# Designing a minibinder against a colicin D immunity domain

A phenylalanine, one of a neighboring pair on a helix ringed by charged side chains, is the landmark of this site. The target is a colicin D immunity protein domain-containing protein from Amycolatopsis, and the binder is an 83-residue, two-helix minibinder. All structures and outcomes here are computed, so real binding may differ.

Target: MDFTGRIADVLAWPGGTVLSGARRFADKWLAEEGKSVAPIAAPSGVDHAILARLRTAARFVGATEVLRCGLEPGAATERLAVGSTLTGGSSVLFVVPDFSGAVLASGGGYVLVAGTRLFLAGAVPGGVDDARARFGRAARQLVQQYPELPGIAAKYRPVEHSWAKRSEAPAESGVGRRLAAMESFVRGEVTGPEFARTWYAARMLSLERNERSRGPLGKVLNHLFFVLEDYPIDPALREPGDPTDEELLAEVRAALHRLA

Starting binder: DRELIRRIFRYYFQKFIRLFEEFRNILRNAYDDYDYDDDDDGDSSYDRADYDFERSVRRLDERYAERFRKLFERFFRRLRRVR

In silico complex, binder last:
């Protein structure tokens, strides 16, 4: 393989160049096939965690190799097997050979991951908007060390919310409605089946609105999901050994206590 | 009875769909938590200290595989009772 020819492939695709400068992707490249950008706080640039995202994304798009190019003058482009030991860094571009996705580190305490929906399903499985929300929070924490982060966060604003605490979830959200249903159940205002139906309906709303629950909130809601999966909403389908209303109530009380 | 069989299929099909959705979501969250966590996650450093990433993913795979297996067993057991 000709490294000189591969520098041109990494920096130039049929419609132009992948980069619009050392720090951003070209608008033309992003517009092709409707690509999105997810910023990730990365004080060390492309590290082992970012490389794991790249490998998964490469696998999703059917790539067995990635192109790696340093951003310094004269840097050679390397074609590397996805399964090999990949070297990251703070000044590097990775591109899959079909140009469906890329990872860019140029300093400044962040990495940009860009690609088609399929590439990003592998590289950013939590979704682009969740990654953008996490980045916004990181930018506020790290602005003294990395003054560029707020500008990057403003450029890549999320449209959905990701919450880790009970207090962060708006009352009208699907997560907020699940929490309210749990409180109503503990107060004795609804039956077990009414609670379960309301909780599942609110979960469907969360899925429709792409809501995310992480950290302590996510753990509690995931646990309660499995409790409810064992609970018989339809009495005609109740079996011996299924959780009783009393057992469900105890679990919901415990869940609310853990969120206190 | 044909109506009861239809109710059993609908009931368990919804459970299979929900379990798959939940597995996908938990995997997504595991990838996000592996790199960075925000300052609002409480004491996430202790949780990461207990976990090797590969071990965490394997635990999730094993847990959800067992949940799917149990769900299939309940589904077929329920169908057999209807005759």
């Amino acid at each position: 393989m000709d490294f000189t020819g591969r520098i041109a492939d990494v920096l130039a695709w049929p419609g132009g160049t992948v980069l619009s400068g050392a720090r951003r992707f070209a608008d033309k490249w992003l517009a092709e096939e409707g690509k999105s950008v997810a910023p990730i706080a990365a004080p060390s640039g492309v590290d082992h965690a970012i490389l794991a995202r790249l490998r998964t994304a490469a696998r999703f798009v059917g790539a067995t190799e990635v192109l790696r190019c340093g951003l310094e003058p004269g840097a050679a482009t390397e074609r590397l097997a996805v399964g090999s030991t990949l070297t990251g860094g703070s000044s590097v571009l990775f591109v899959v050979p079909d140009f469906s996705g890329a990872v860019l580190a140029s300093g400044g305490g962040y990495v940009l991951v860009a690609g088609t929906r399929l590439f990003l399903a592998g590289a950013v499985p939590g979704g682009v908007d969740d990654a953008r929300a996490r980045f916004g929070r990181a930018a506020r924490q790290l602005v003294q060390q990395y003054p560029e982060l707020p500008g990057i966060a403003a450029k890549y604003r999320p449209v959905e919310h990701s919450w880790a605490k009970r207090s962060e979830a708006p009352a009208e959200s699907g997560v907020g409605r699940r929490l309210a249903a749990m409180e109503s159940f503990v107060r004795g205002e609804v039956t077990g089946p009414e609670f379960a139906r309301t909780w599942y309906a609110a979960r469907m709303l969360s899925l429709e609105r792409n809501e995310r629950s992480r950290g302590p909130l996510g753990k509690v809601l995931n646990h309660l999901f499995f409790v409810l999966e064992d609970y018989p909403i339809d009495p005609a389908l109740r079996e011996p050994g299924d959780p009783t209303d009393e057992e469900l109530l105890a679990e919901v009380r415990a869940a609310l206590h853990r969120l206190a | 009875d044909r109506e009861l069989i239809r109710r059993i299929f609908r009931y368990y099909f919804q459970k299979f769909i929900r379990l798959f959705e939940e597995f996908r979501n938990i995997l997504r969250n595991a990838y996000d938590d592996y790199d960075y966590d925000d300052d609002d996650d409480g004491d996430s450093s202790y949780d990461r200290a207990d976990y090797d990433f590969e071990r965490s993913v394997r635990r999730l795979d094993e847990r959800y595989a067992e949940r799917f297996r149990k769900l299939f067993e309940r589904f077929f057991r329920r169908l057999r009772r209807v005759r």

Each trial mutates the running best and is compared with it.

## Trial 1: E22Q, D32K, G42P, R74K

The predicted outcome of these mutations is a gain in binding, and all are carried forward. In the binder's first helix, Q22 trades a salt bridge with target R203 for a hydrogen bond, keeping its contacts with target N222 and F225. Further along, K32 forms a salt bridge with target D130, where aspartate had no steady partner, so the charge reversal plausibly helps. Binder K74, in the second helix, keeps the salt bridge to target D242, while loop residue P42 makes no lasting contact. The pose also shifts, so no single mutation can take the credit.

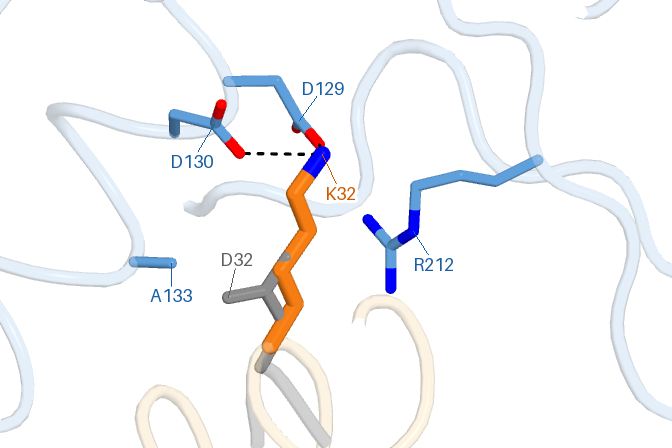
D32K near target D130, A133 and R212, with the old side chain gray, the new one orange and target residues blue. Each close-up shows one of several predicted models, with close polar atoms joined by dashes; a bond that most other predictions lack is treated as absent in the text.

## Trial 2: K15R, Y31T, D33V

Taken together, these first-helix mutations appear binding-neutral in the model and are not kept. Binder R15 retains the hydrogen bond to target E229's backbone and adds salt bridges to target E229 and D230. However, binder V33 gives up aspartate's salt bridge to target R212, and the pose shifts. Gains and losses may cancel. Neither residue at binder position 31 holds a steady contact.

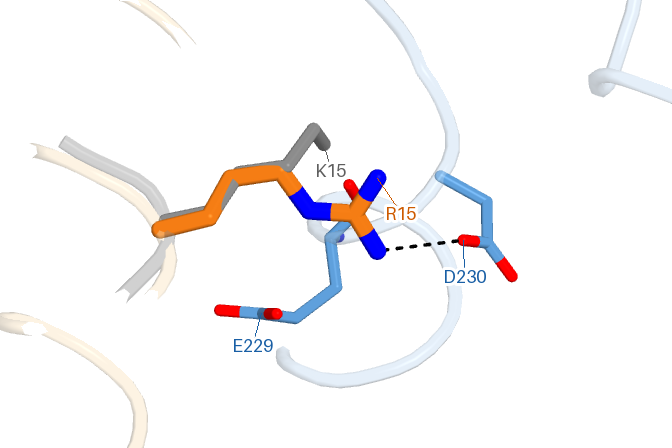
K15R beside target E229 and D230.

## Trial 3: R28Y, D35E, Y36D, R78L

This set seems to do little for predicted binding, so the running best stands. Binder E35 loses a salt bridge to target R137, and binder D36 loses tyrosine's contacts with target R157 and P158. Binder L78 rests against target E239 without arginine's salt bridge. In exchange, binder Y28 meets target R212, and binder K15 and R77 gain salt bridges, perhaps offsetting the losses.

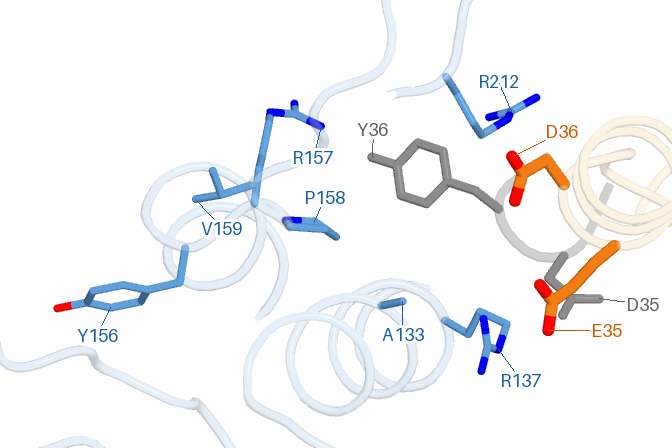
D35E and Y36D near target R137, R157 and P158.

## Trial 4: R18E, D35E, K74L

Predicted affinity falls far below the running best, and the variant is dropped. With no reliable pose, only the old contacts offer clues. Binder R18, in the first helix, lies against target Y200 and F225 and pairs with target E229, so glutamate here would likely face repulsion. K74L also removes the charge that pairs with target D242. D35E was tolerated in trial 3, making it a weaker suspect.

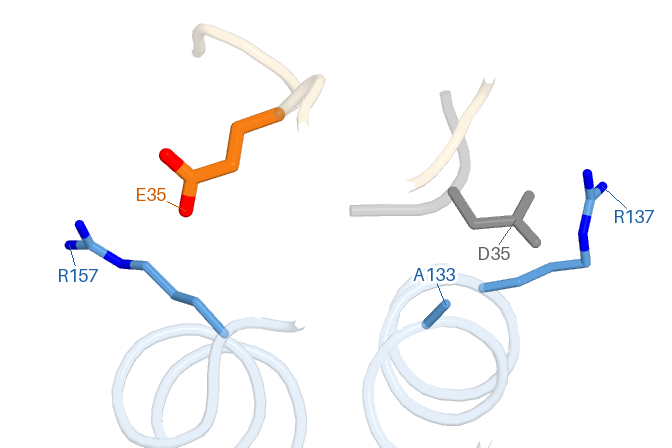
D35E, overlaid on the earlier pose, near target A133, R137 and R157.

## Trial 5: I8F, Y11H, E21A

The modelled outcome is a loss of binding, and these mutations are discarded. Early in the first helix, binder F8 packs against target L237, which isoleucine only grazed. The smaller binder H11 keeps L237 but loses tyrosine's contact with target D234, and binder A21 cannot make glutamate's salt bridge to target R203. The added packing apparently fails to cover those losses.

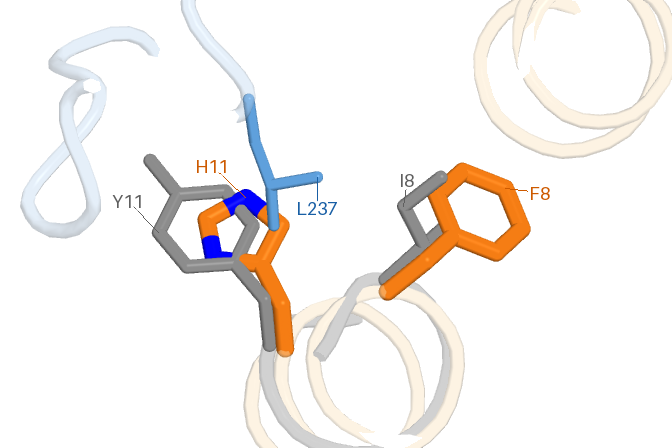
Y11H and I8F beside target L237.

## Trial 6: Y11K, Y12H, R77Y

As a group, these mutations are predicted to disfavor binding strongly and are left behind. Binder K11 still reaches target L237 but not D234, and a flexible, charged chain may be a poor substitute for a ring beside leucine. Binder positions 12 and 77 lose only glancing contacts with target E239, though binder R81 loses its salt bridge there. These modest changes do not fully explain so large a drop.

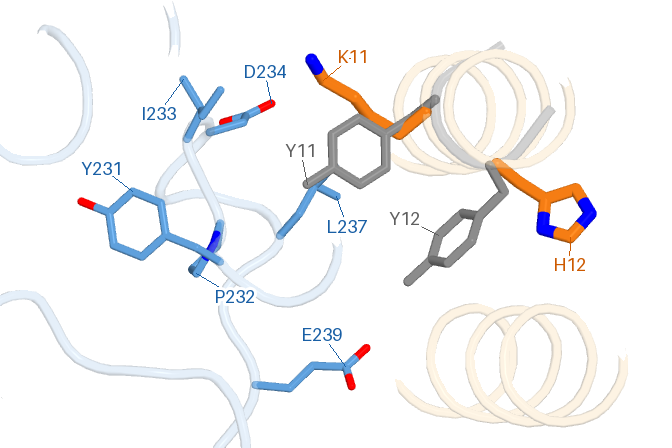
Y11K and Y12H near target D234, L237 and E239.

## Trial 7: R7M, N29M, K32R

These first-helix changes seem to hurt predicted binding, and none is retained. Neutral binder M7 loses arginine's salt bridge to target D234, a plausible cost. Binder M29 touches target R212 as asparagine did. Binder R32 preserves the salt bridge to target D130 but no longer packs against target A133.

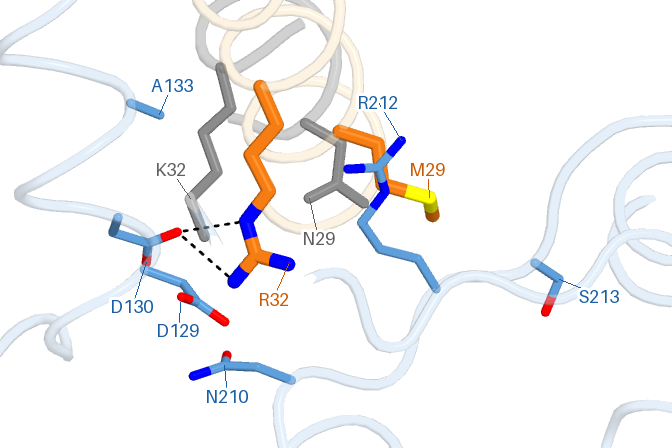
K32R and N29M near target D130, A133 and R212.

## Trial 8: R18E, R28N, Y36M, K74M

Expected affinity declines sharply, leaving the running best unchanged. No trustworthy pose emerges. As in trial 4, binder position 18 turns negative where it faced target E229, and position 74 loses its charge, so the two effects cannot be separated. Binder position 28 had only marginal contacts, while Y36M removes the tyrosine that hydrogen-bonded to target R157.

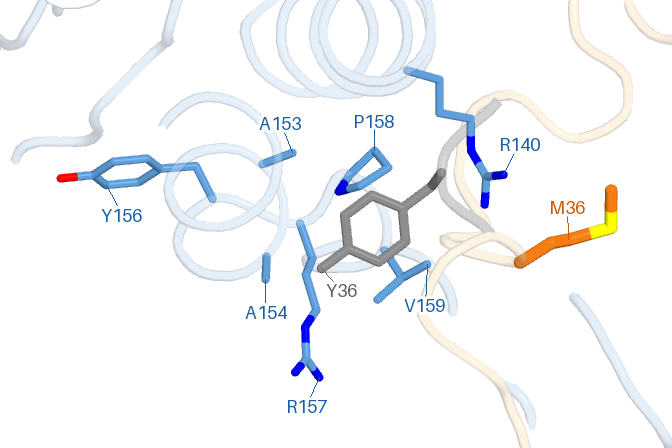
Y36M, overlaid on the earlier pose, near target R157 and P158.

## Trial 9: N25Q, D37G, D38F

The computed outcome is a gain in binding, and this variant becomes the running best. In the first helix, binder Q25 sits against target L207, as asparagine did. In the loop, binder G37 gives up a backbone hydrogen bond to target R140, while F38 packs against target R214, where aspartate only brushed R140. Aromatic rings pair well with arginine's flat, charged end, which may contribute. Binder K15 also regains its salt bridge to target E229, so the source of the gain is uncertain.

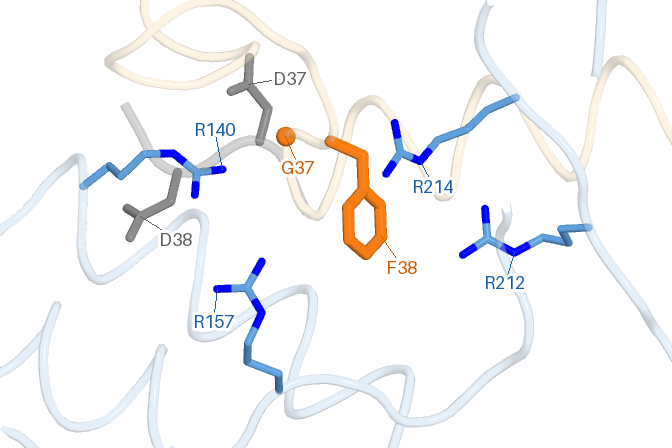
D38F and D37G near target R140, R212 and R214.

## Trial 10: Q25W, Y34W, F38D, Y46E

In combination, these mutations appear to weaken modelled binding and are set aside. Binder W25 adds contacts with target S206 and the backbone of E211, but binder W34 loses tyrosine's hydrogen bond to target R137. In the binder's loop, D38 and E46 lose the packing their aromatic predecessors made with target R214 and Q141. Those losses probably outweigh the new contacts.

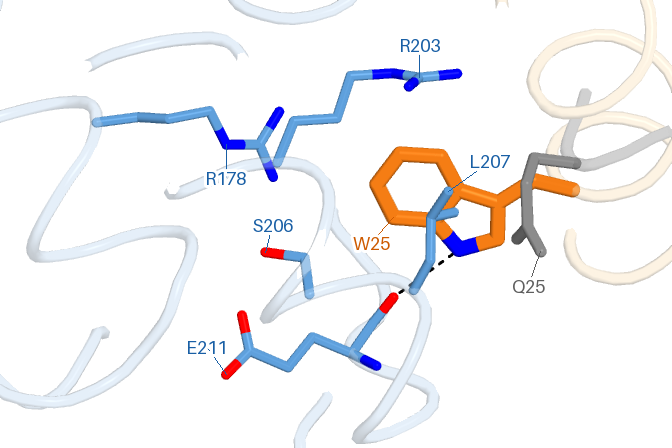
Q25W near target S206, L207 and E211.

## Trial 11: R18Q, D33N, F38Y

These changes seem to hurt in the prediction, so the running best stays. Binder Q18 still touches target Y200 and F225 but loses the salt bridge to E229 and the backbone hydrogen bond to R203. Binder N33 swaps its salt bridge with target R212 for hydrogen bonds. Since binder Y38 keeps the packing on target R214, the lost charge pairs are the likelier cause.

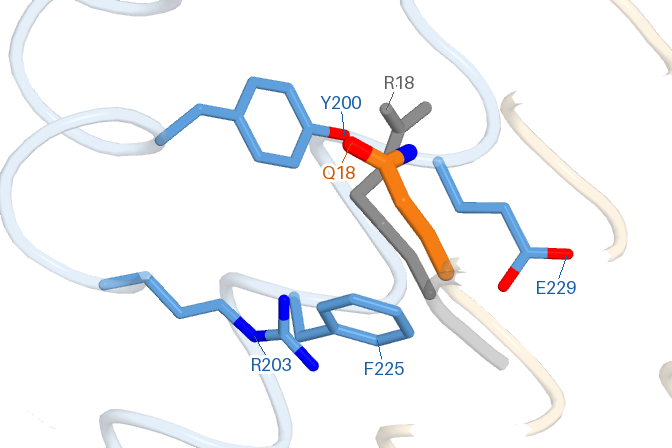
R18Q among target Y200, R203, F225 and E229.

## Trial 12: Y11K, Q22P, I26V, D35A

Predicted affinity drops steeply, and nothing is carried forward. The model finds no dependable pose. Proline at binder position 22 likely distorts the helix and cannot reproduce glutamine's hydrogen bonds to target R203 and N222. The binder also gives up the Y11 ring beside target P232 and L237, and the D35 charge paired with target R134. Binder I26 only skimmed target N222.

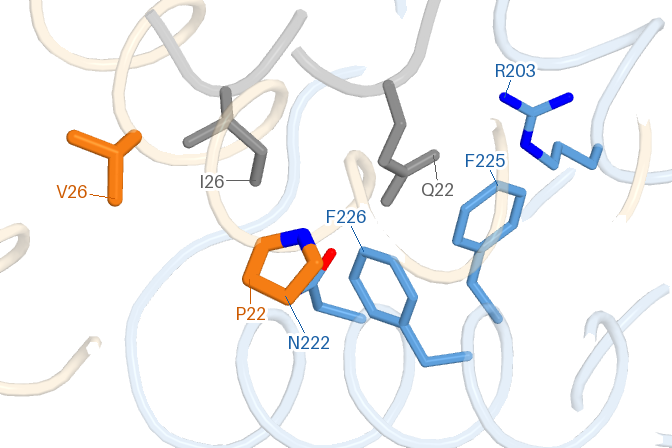
Q22P and I26V, overlaid on the earlier pose, near target R203, N222, F225 and F226.

## Trial 13: R18W, E21M, K32G, R67K

The predicted outcome is a large loss of binding, and the set is rejected. The pose shifts, with binder W18 touching target Y200 and I233 but leaving F225 and E229. Binder M21 packs against target M204 and L207 instead of pairing with R203, and binder G32 loses the salt bridge that lysine now makes with target E160. Binder K67 still meets target F226. Hydrophobic contact apparently does not replace these charge pairs.

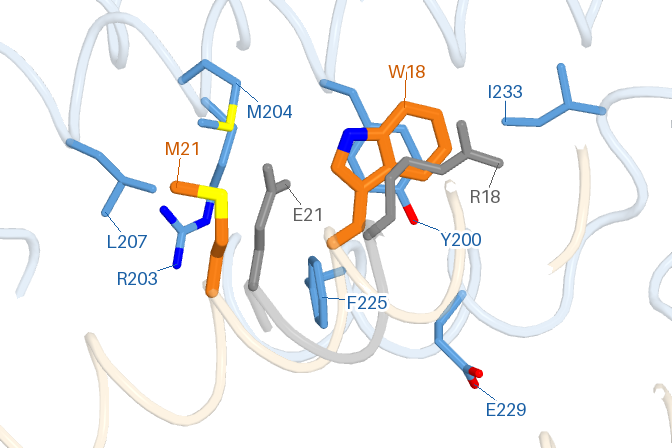
R18W and E21M near target Y200, R203, M204, L207 and E229.

## Trial 14: Y12R, K15Y, Q22Y

Together, these first-helix mutations appear to disfavor predicted binding heavily and are not adopted. No convincing pose is found. Tyrosine at binder position 15 cannot form lysine's salt bridge to target E229, and at position 22 it may crowd target R203, N222 and F225. Binder Y12 had only a faint contact with target E239.

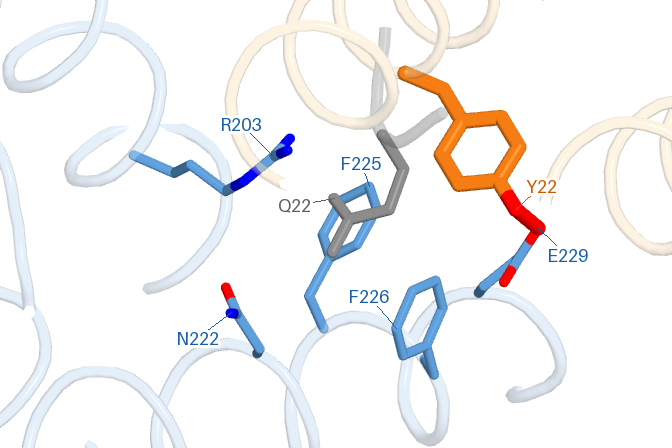
Q22Y near target R203, N222 and F225.

## The overall best design

The trial 9 design is the best, carrying E22Q, D32K, G42P and R74K along with N25Q, D37G and D38F. It is predicted to bind far better than the start, with a confidently modelled interface.

Final binder: DRELIRRIFRYYFQKFIRLFEQFRQILRNAYKDYDYGFDDDPDSSYDRADYDFERSVRRLDERYAERFRKLFEKFFRRLRRVR

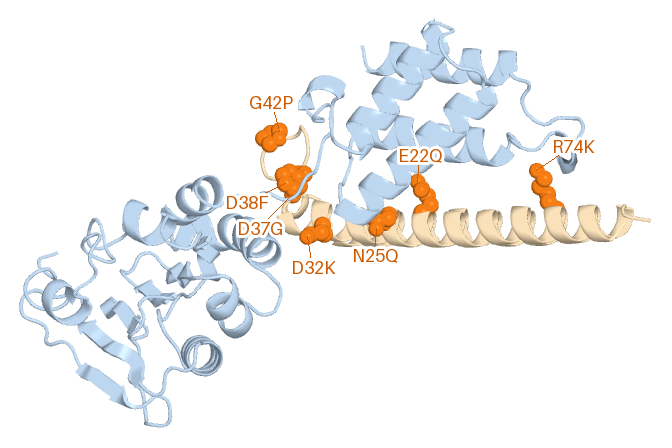
The final complex, with the target pale blue, the binder pale orange and the side chains that differ from the start as orange spheres.

## What this target wants

The predictions favor a first helix that matches the target's charges around its aromatic patch. Binder R18 looks central, lying across target Y200 and F225 while pairing with E229. Every variant replacing it fares worse, though always alongside other mutations. The model also favors positive side chains at binder positions 7, 15 and 32, facing target D234, E229 and E160 or D130, and acids at 21 and 33, facing target R203 and R212.

Binder position 22 suits a modest polar side chain such as glutamine, bonding to target R203 and N222. Binder L19, Y64 and R67 cover target F226, though only position 67 is varied here. Aromatic rings are favored at binder position 11, against target P232 and L237, and at 38, against target R214.

The predictions argue against an acid at binder position 18, proline or a bulky ring at 22, lysine or histidine at 11, and trading the first helix's salt bridges for hydrophobic bulk.